# An antibody Fv against general stress protein CsbD

## The starting interface

The target was general stress protein CsbD from the Bacteroidota/Chlorobiota group, possibly a single domain of it.

Target sequence: MVMATEKMNEDWRRIRDQIKDIWDDADFDNKQMKRARGNFTKIVGLIHDKTEEPIEEIRRKMSAIL

Starting Fv: VH: EVQLQQSGAELVRPGASVKLSCTASGFTFNEYLIHWVKQRPEQGLEWIGRISIYSGYIRYAPKFQDKATITADTSSNTAYLQLSSLTSEDTAVYYCTRHDHNLPRYFDYWGQGTTLTVSS VL: DIQMTQTTSSLSASLGDRVTISCRASQDISNWLNWYQQKPDGTVKLLIYYANRLHSGVPSRFSGSGSGTDYSLTISNLEQEDIATYFCQQGKSLPRTFGGGTKVEIK

Predicted complex (target, then binder):
């Protein structure tokens, strides 16, 4: 369990940091992002809420990092 | 045909709450955000807030953060604006309007408006 | 908050006139400026988005211009159905904000 939790946390931190790199002008709150962890619709929606980039473009960029 | 059908006029007493509705048809509801706008003759148009139907994320103008509650029910294609602790300042026409989540930041279709009168 | 100012609250013009309505933002809004028409019956329609882009179905006598903080809407040939109040609205940041409106009447 501890090893699985650590692997999942490492994967999340990688994805989180890639999101911040791609949308580097957006002010993402780490706690808000963590609450959306594992929910593709919530992550895409959060990025749209912060950037107002077209949802279809956000989904395309997310698919490239997942 | 695109429609945003708003609920009928309301006459309510100070201190009460009211829930206004905005029912969408003729378009894919979850591809839009629903925004709410307040209009008073002397204060013009004021943006209240929005809800993303896609994600459920909600934003409020700071002025309305303690006054308004925006919700949506995707099974009925309906967005709601609830206003609490009503005062005479809440007497206004309230519009819902849509914003395509894949397009620029404009409101391409507006509901007909709902008149709210707060009177003792 | 970005404040939007329409200094002219009402104007009267003759049919066929060229009418220009001004709108000023309190800070640069980078062409994120929309124009809406509100008819006397309360009906609201989008005319112009992104400062100068004509929305689908809007007559070509409507045009938008400007940049930075200063924007305008022009009606090149005023028609009876253009009697309405015109609002500018900034889409740069939240909260969205509107100008006070300019009412156009036929004299």
């Amino acid at each position: 369990m501890v090893m699985a939790t650590e692997k999942m946390n490492e994967d999340w931190r990688r994805i989180r940091d890639q999101i911040k790199d791609i949308w580097d002008d957006a002010d993402f709150d780490n706690k808000q992002m963590k609450r959306a962890r594992g929910n593709f619709t919530k992550i895409v929606g959060l990025i749209h809420d912060k950037t107002e980039e077209p949802i279809e473009e956000i989904r395309r960029k997310m698919s490239a990092i997942l | 045909e695109v429609q945003l059908q708003q609920s009928g006029a309301e006459l309510v007493r100070p201190g009460a709450s009211v829930k206004l509705s905005c029912t969408a048809s003729g378009f894919t509801f979850n591809e839009y955000l629903i925004h709410w706008v307040k209009q008073r003759p002397e204060q013009g148009l004021e943006w209240i807030g929005r809800i993303s139907i896609y994600s459920g994320y909600i934003r409020y103008a700071p002025k309305f953060q303690d006054k308004a509650t925006i919700t949506a029910d995707t099974s009925s294609n309906t967005a709601y604006l609830q206003l609490s602790s009503l005062t005479s300042e809440d007497t206004a026409v309230y519009y819902c309007t849509r914003h395509d989540h894949n397009l620029p930041r404009y409101f391409d279709y507006w509901g007909q408006g709902t008149t709210l009168t707060v009177s003792s | 908050d970005i404040q939007m100012t329409q200094t002219t609250s009402s104007l009267s013009a003759s049919l066929g006139d060229r009418v220009t309505i001004s709108c000023r933002a309190s800070q640069d809004i980078s062409n994120w400026l929309n124009w809406y028409q509100q008819k006397p019956d309360g009906t609201v329609k989008l005319l112009i988005y992104y400062a100068n882009r004509l929305h689908s179905g809007v007559p070509s006598r409507f045009s938008g211009s400007g940049s930075g903080t200063d924007y305008s809407l022009t009606i090149s040939n005023l028609e009876q159905e253009d009697i309405a109040t015109y609002f500018c609205q900034q889409g740069k940041s939240l909260p969205r904000t509107f100008g006070g409106g300019t009412k156009v009447e036929i004299k």

Residues are numbered sequentially along each chain. The structures and binding effects described here may be plausible, but all were computed and none was measured.

The Fv sat across two target helices and the loop between them. Heavy-chain CDR-H2 lay along the helix carrying target T41 to D49, while CDR-H3 reached target I55 and E56 at the start of the next. Heavy-chain R50 and R105 and light-chain R96 formed salt bridges with target E52 in the loop. This design was the first parent sequence, the standard against which variants were compared until one improved on it.

## The heavy-chain loops

Heavy-chain N102V replaced an asparagine that hydrogen-bonded to the backbone of target I55 and E56 and rested against E56. The substitution was predicted to be very harmful, and the variant could not be placed reliably. Valine has no polar side-chain group, so it probably left the exposed backbone at this helix end without a partner.

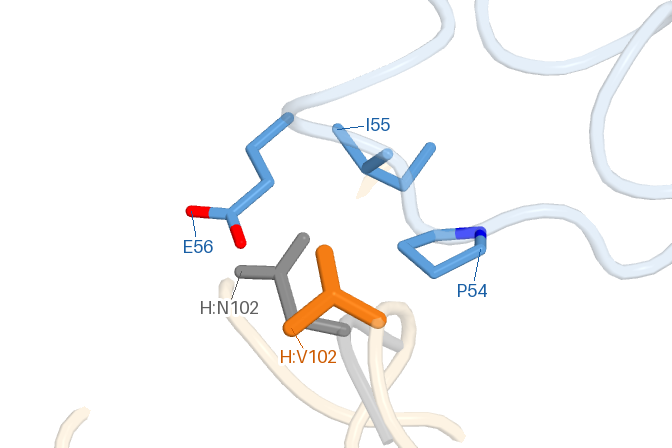
Heavy-chain N102V overlaid on the parent pose near target P54, I55 and E56, with the old side chain gray, the new one orange and target residues blue. Here and below, any dashes link polar atoms that lie close in one sampled model; the discussion ignores those that don't recur across predictions.

The next variant combined heavy-chain R50G, Y54K and Y57L. R50 had formed salt bridges with target D49 and E52, Y54 had covered target T41, V44 and I55 and hydrogen-bonded to target R59, and Y57 had lain over target K42, G45 and L46. A far weaker binder was expected, with no dependable binding geometry. Losing a charge and both aromatic rings at once offered several explanations that could not be separated.

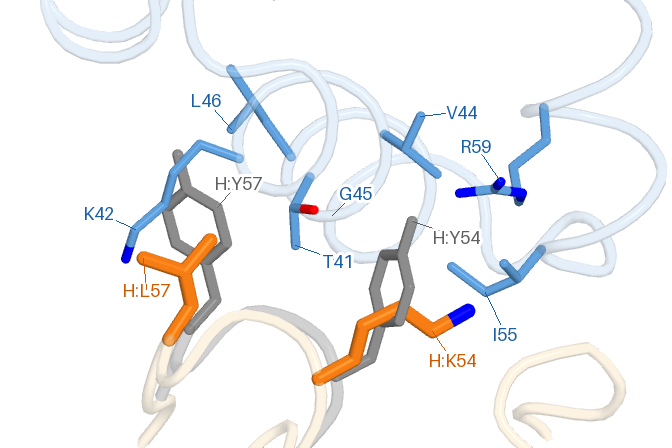
Heavy-chain Y57L and Y54K overlaid on the parent pose, with target T41, K42, V44, G45, L46, I55 and R59.

Heavy-chain L33Q, Y54E and R105H altered the leucine against target H48, the tyrosine over target V44 and I55, and an arginine paired with target E52. Together they were computed to be strongly unfavorable, and the pose was uncertain. Polar groups at nonpolar contacts may have contributed, as may histidine's much weaker tendency to carry a charge.

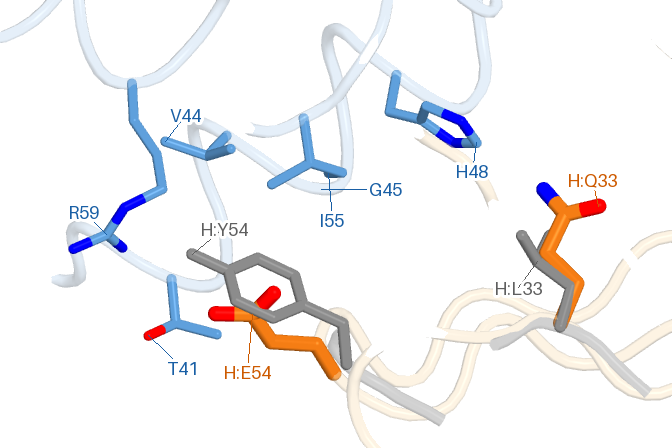
Heavy-chain Y54E and L33Q overlaid on the parent pose, with target T41, V44, G45, H48, I55 and R59.

Heavy-chain H101D and L103K came with light-chain N31S. Only H101 had made steady contacts, lying against target I55 and using its backbone to hydrogen-bond with I55 and target H48. The set was predicted to destabilize the complex greatly and gave no reliable model. An aspartate beside nonpolar I55 was a plausible cause, though it was not tested alone.

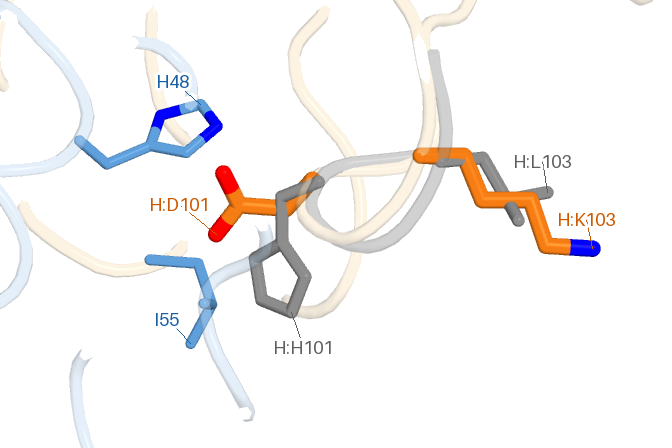
Heavy-chain H101D and L103K overlaid on the parent pose, with target H48 and I55.

## CDR-L3 and the surroundings of target H48

Light-chain G91A added a methyl group where the glycine had no steady target contact. It was predicted to be helpful, and the variant became the parent sequence. The alanine only grazed target E52, while heavy-chain Y57 gained contact with target D49 and heavy-chain R59 came near the like-charged target K50. These contacts did not clearly explain the gain, which may have come from a less flexible CDR-L3.

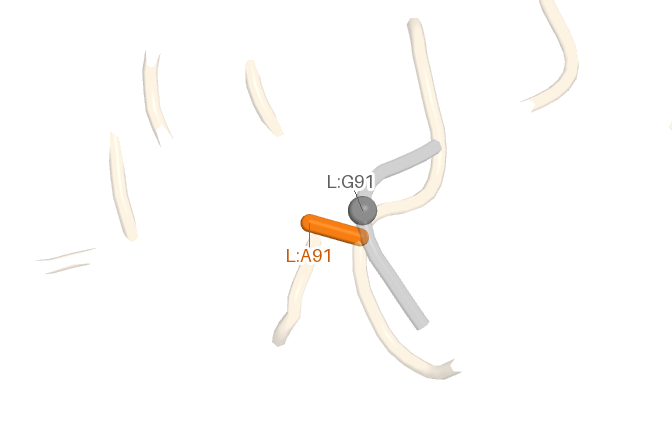
Light-chain G91A, with no target residue near enough to be drawn.

Heavy-chain H101N and light-chain R96Y replaced the histidine against target I55 and an arginine paired with target E52. This variant was expected to be a much weaker binder, and its placement was unresolved. Tyrosine cannot supply the salt bridge and asparagine offers I55 little nonpolar surface, so either could have been responsible.

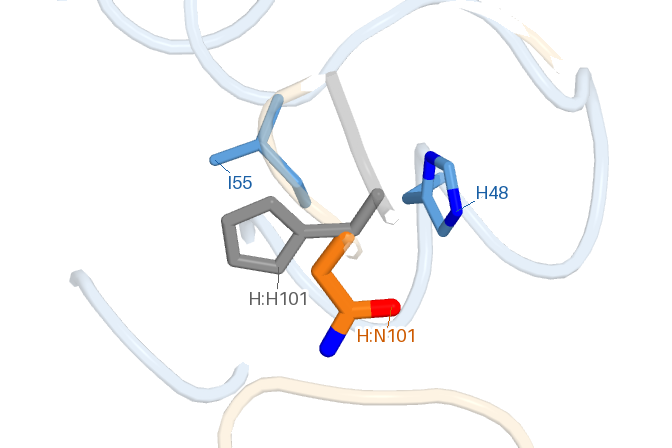
Heavy-chain H101N beside target H48 and I55.

Heavy-chain L33F enlarged the side chain resting against target H48. The result was computed to be highly unfavorable, with no trustworthy pose. The rigid ring was probably too bulky for the space that leucine filled.

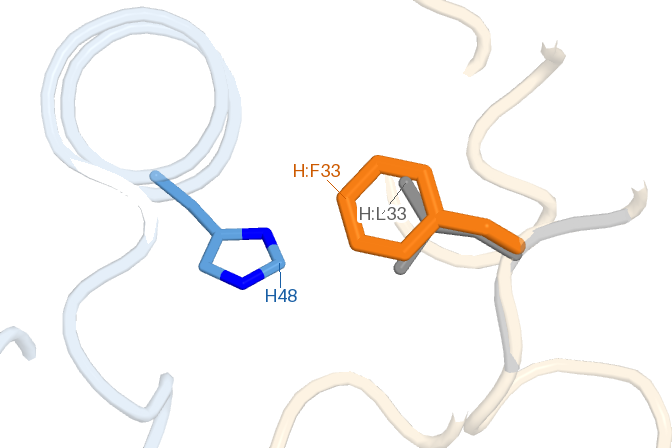
Heavy-chain L33F beside target H48.

## CDR-H2 and its neighbors

Heavy-chain Y54I replaced the ring that spanned target T41, V44 and I55. By itself, it was predicted to destabilize the complex severely. Isoleucine retained only the T41 contact, and heavy-chain R105 lost its salt bridge with target E52. Nonpolar character alone seemed insufficient here, with the ring's reach across both helices probably mattering as well.

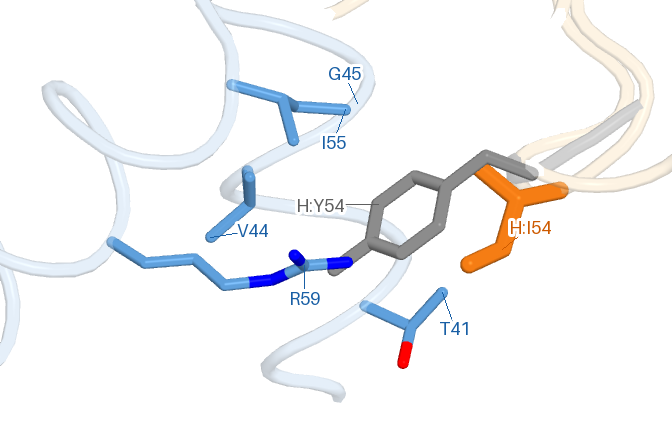
Heavy-chain Y54I with target T41, V44, G45, I55 and R59.

Another variant carried heavy-chain S55D, Y57N and N102K. S55 had sat against target G45 with a backbone hydrogen bond to target K42. Y57 had bonded to the K42 backbone and covered the helix as far as target D49, and N102 had bonded to the backbone of target I55 and E56. The combination was predicted to be very harmful and yielded no credible pose. Although the new charges looked complementary to target K42 and E56, they apparently could not replace close packing and backbone hydrogen bonds.

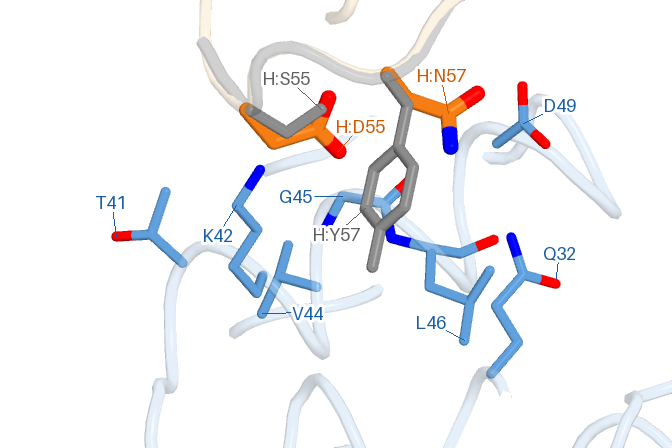
Heavy-chain Y57N and S55D overlaid on the parent pose, with target Q32, T41, K42, V44, G45, L46 and D49.

Light-chain A91H put a ring in place of the methyl group that grazed target E52. A far weaker binder was expected, and the model did not settle on a position. Since alanine had outperformed glycine, this site seemed to have room for a small side chain but little more.

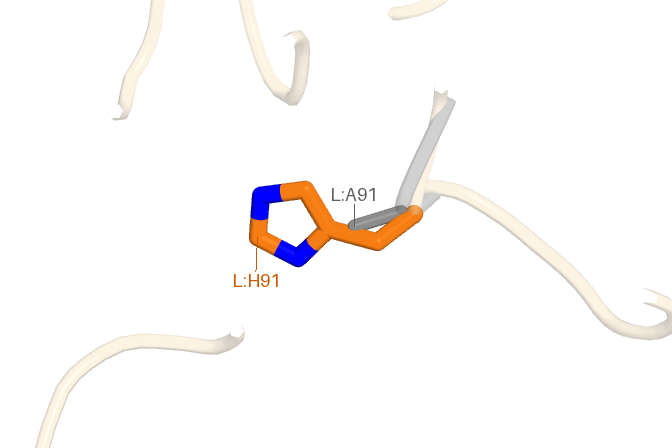
Light-chain A91H, with no target residue within drawing range.

Heavy-chain R50N, Y54E and Y57H changed the arginine bridging target D49 and E52 and both tyrosines lying along the helix. They were computed to be strongly unfavorable, leaving the binding mode undetermined. Lost salt bridges and reduced helix coverage were likely reasons, but no single substitution could be blamed.

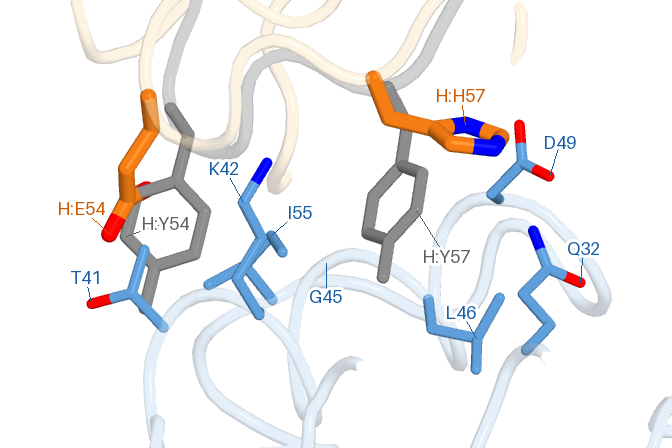
Heavy-chain Y57H and Y54E overlaid on the parent pose, with target Q32, T41, K42, G45, L46, D49 and I55.

Heavy-chain L33E and Y57I were combined with the light-chain reversion A91G. The old residues had touched target H48, the helix face from target K42 to D49 and, faintly, target E52, respectively. The variant was predicted to be harmful. E33 hydrogen-bonded to H48, and I57 kept the packing but not the bond to the K42 backbone. Heavy-chain R50 lost its E52 salt bridge and its bond to the D49 backbone, and heavy-chain S55 left target G45. The new hydrogen bond apparently did not offset these losses and the removal of the alanine.

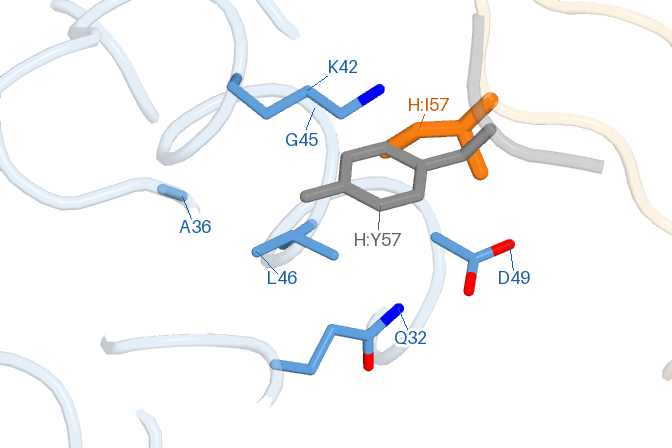
Heavy-chain Y57I with target Q32, A36, K42, G45, L46 and D49.

## The contacts with target H48 and E52

Heavy-chain L33M and light-chain R96L replaced the leucine against target H48 and the light chain's salt-bridging partner for target E52. The pair was predicted to destabilize the complex greatly, and no convincing pose emerged. Methionine is a fairly conservative replacement, which made the lost charge the likelier, though unproven, cause.

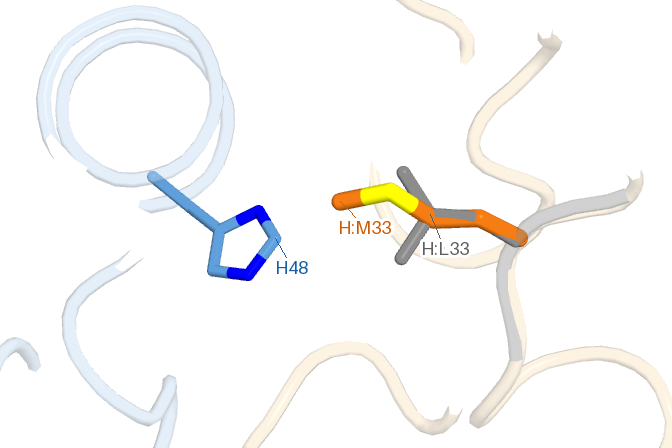
Heavy-chain L33M overlaid on the parent pose beside target H48.

Heavy-chain L33T shortened that same leucine at target H48. This was computed to be unfavorable, though less so than phenylalanine. Threonine only brushed H48, while light-chain L94 gained contact with target E52. With both a smaller and a larger residue faring worse, leucine appeared to be about the right size in this parent sequence.

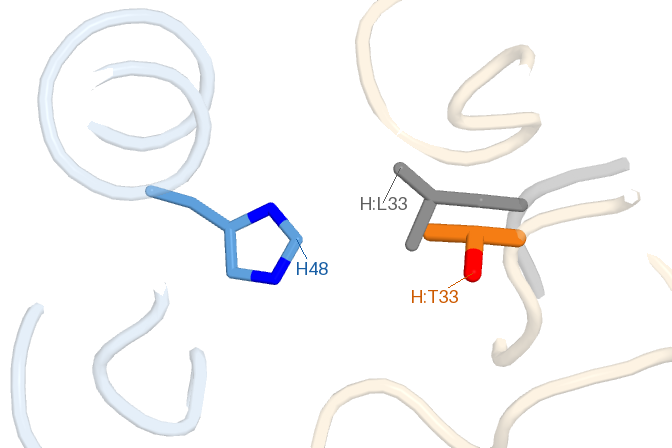
Heavy-chain L33T beside target H48.

## CDR-H3 and CDR-L1

Heavy-chain H101M was joined by light-chain N31K and W32I. H101 had lain against target I55 and shared a backbone hydrogen bond with it, while neither light-chain residue had a steady target contact. The variant was expected to be a stronger binder and became the parent sequence. Methionine kept the I55 interactions and also packed against target H48, which heavy-chain L33 no longer did. The new light-chain residues stayed clear of the target. A flexible nonpolar side chain may suit this site better than the aspartate or asparagine tried earlier, although none of these substitutions was isolated.

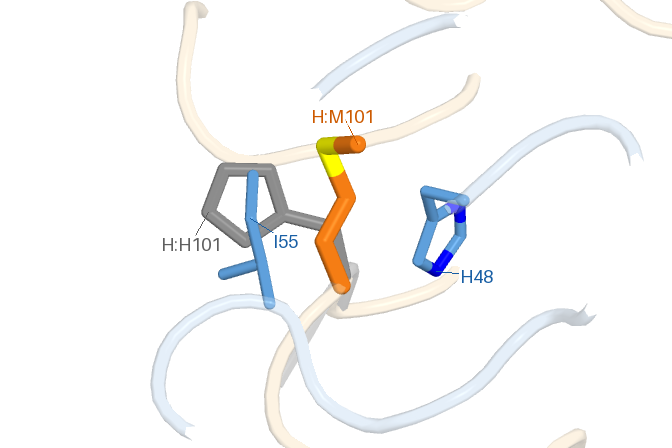
Heavy-chain H101M with target H48 and I55.

Heavy-chain H99E and L103S changed a histidine that skimmed target H48 and E52 and a leucine with no lasting target contact. The pair was predicted to stabilize the complex and was carried into the parent sequence. S103 made no steady contact, and E99 sat near the like-charged E52, which would ordinarily be a cost. Heavy-chain P104, however, now packed against target P54. A better-seated CDR-H3 was one possible reason, but the contacts did not settle it.

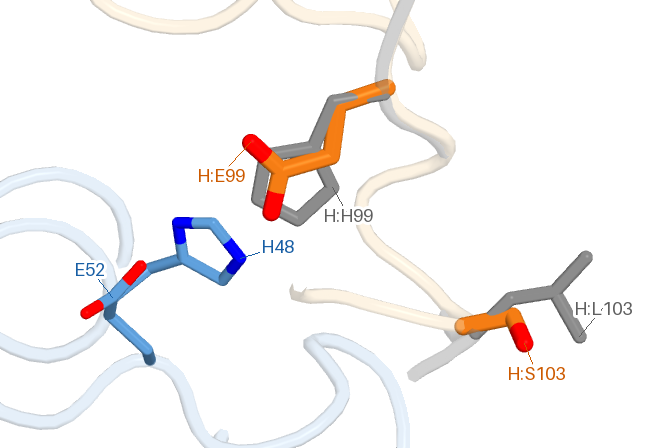
Heavy-chain H99E and L103S with target H48 and E52.

Heavy-chain S103E introduced a charge where serine had no steady target contact. It was predicted to be harmless but brought no clear gain, so the parent sequence was kept. Glutamate also stayed off the target, and heavy-chain Y54 lost contact with target R59. The position probably faced solvent, where either polar residue could be accommodated.

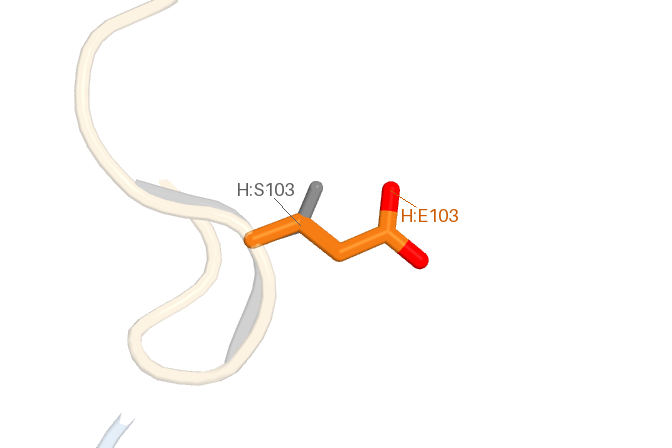
Heavy-chain S103E, with no target residue close enough to show.

## The resulting design

The best design carried heavy-chain H99E, H101M and L103S and light-chain N31K, W32I and G91A. It was expected to be a far stronger binder than the starting Fv, and its interface was modelled with confidence.

Final sequence: VH: EVQLQQSGAELVRPGASVKLSCTASGFTFNEYLIHWVKQRPEQGLEWIGRISIYSGYIRYAPKFQDKATITADTSSNTAYLQLSSLTSEDTAVYYCTREDMNSPRYFDYWGQGTTLTVSS VL: DIQMTQTTSSLSASLGDRVTISCRASQDISKILNWYQQKPDGTVKLLIYYANRLHSGVPSRFSGSGSGTDYSLTISNLEQEDIATYFCQQAKSLPRTFGGGTKVEIK

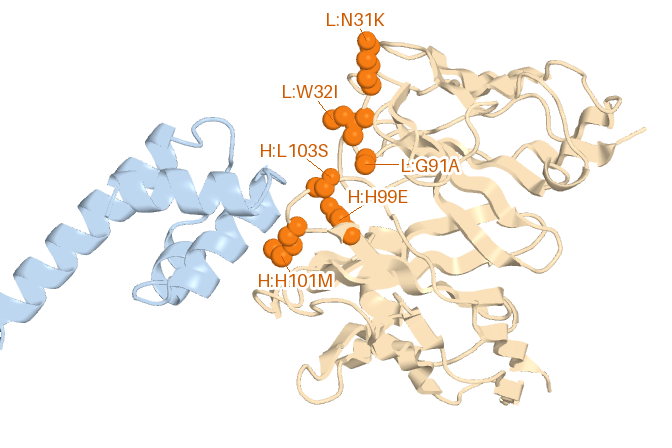
The whole final complex, with the target pale blue, the binder pale orange and side chains that differ from the start as orange spheres.

## What the target wants

The predictions favored positive charge around target D49 and E52, supplied by heavy-chain R50, R59 and R105 and light-chain R96. Every variant that replaced R50, R105 or R96 fared much worse, though each carried other substitutions too.

Along the helix from target T41 to L46, they favored heavy-chain tyrosines at 54 and 57 with the small S55 between them, and the evidence was most direct for Y54. In CDR-H3, the favored arrangement had nonpolar M101 against target H48 and I55, N102 hydrogen-bonded to the target backbone at E56, and P104 against target P54. Alanine suited light-chain 91, while heavy-chain 103 accepted serine or glutamate.

The predictions argued against rings at heavy-chain 33 or light-chain 91, threonine at heavy-chain 33, isoleucine at heavy-chain 54 and valine at heavy-chain 102. Overall, they favored keeping the arginines, tyrosines and backbone hydrogen bonds intact while refining the loop residues beside them.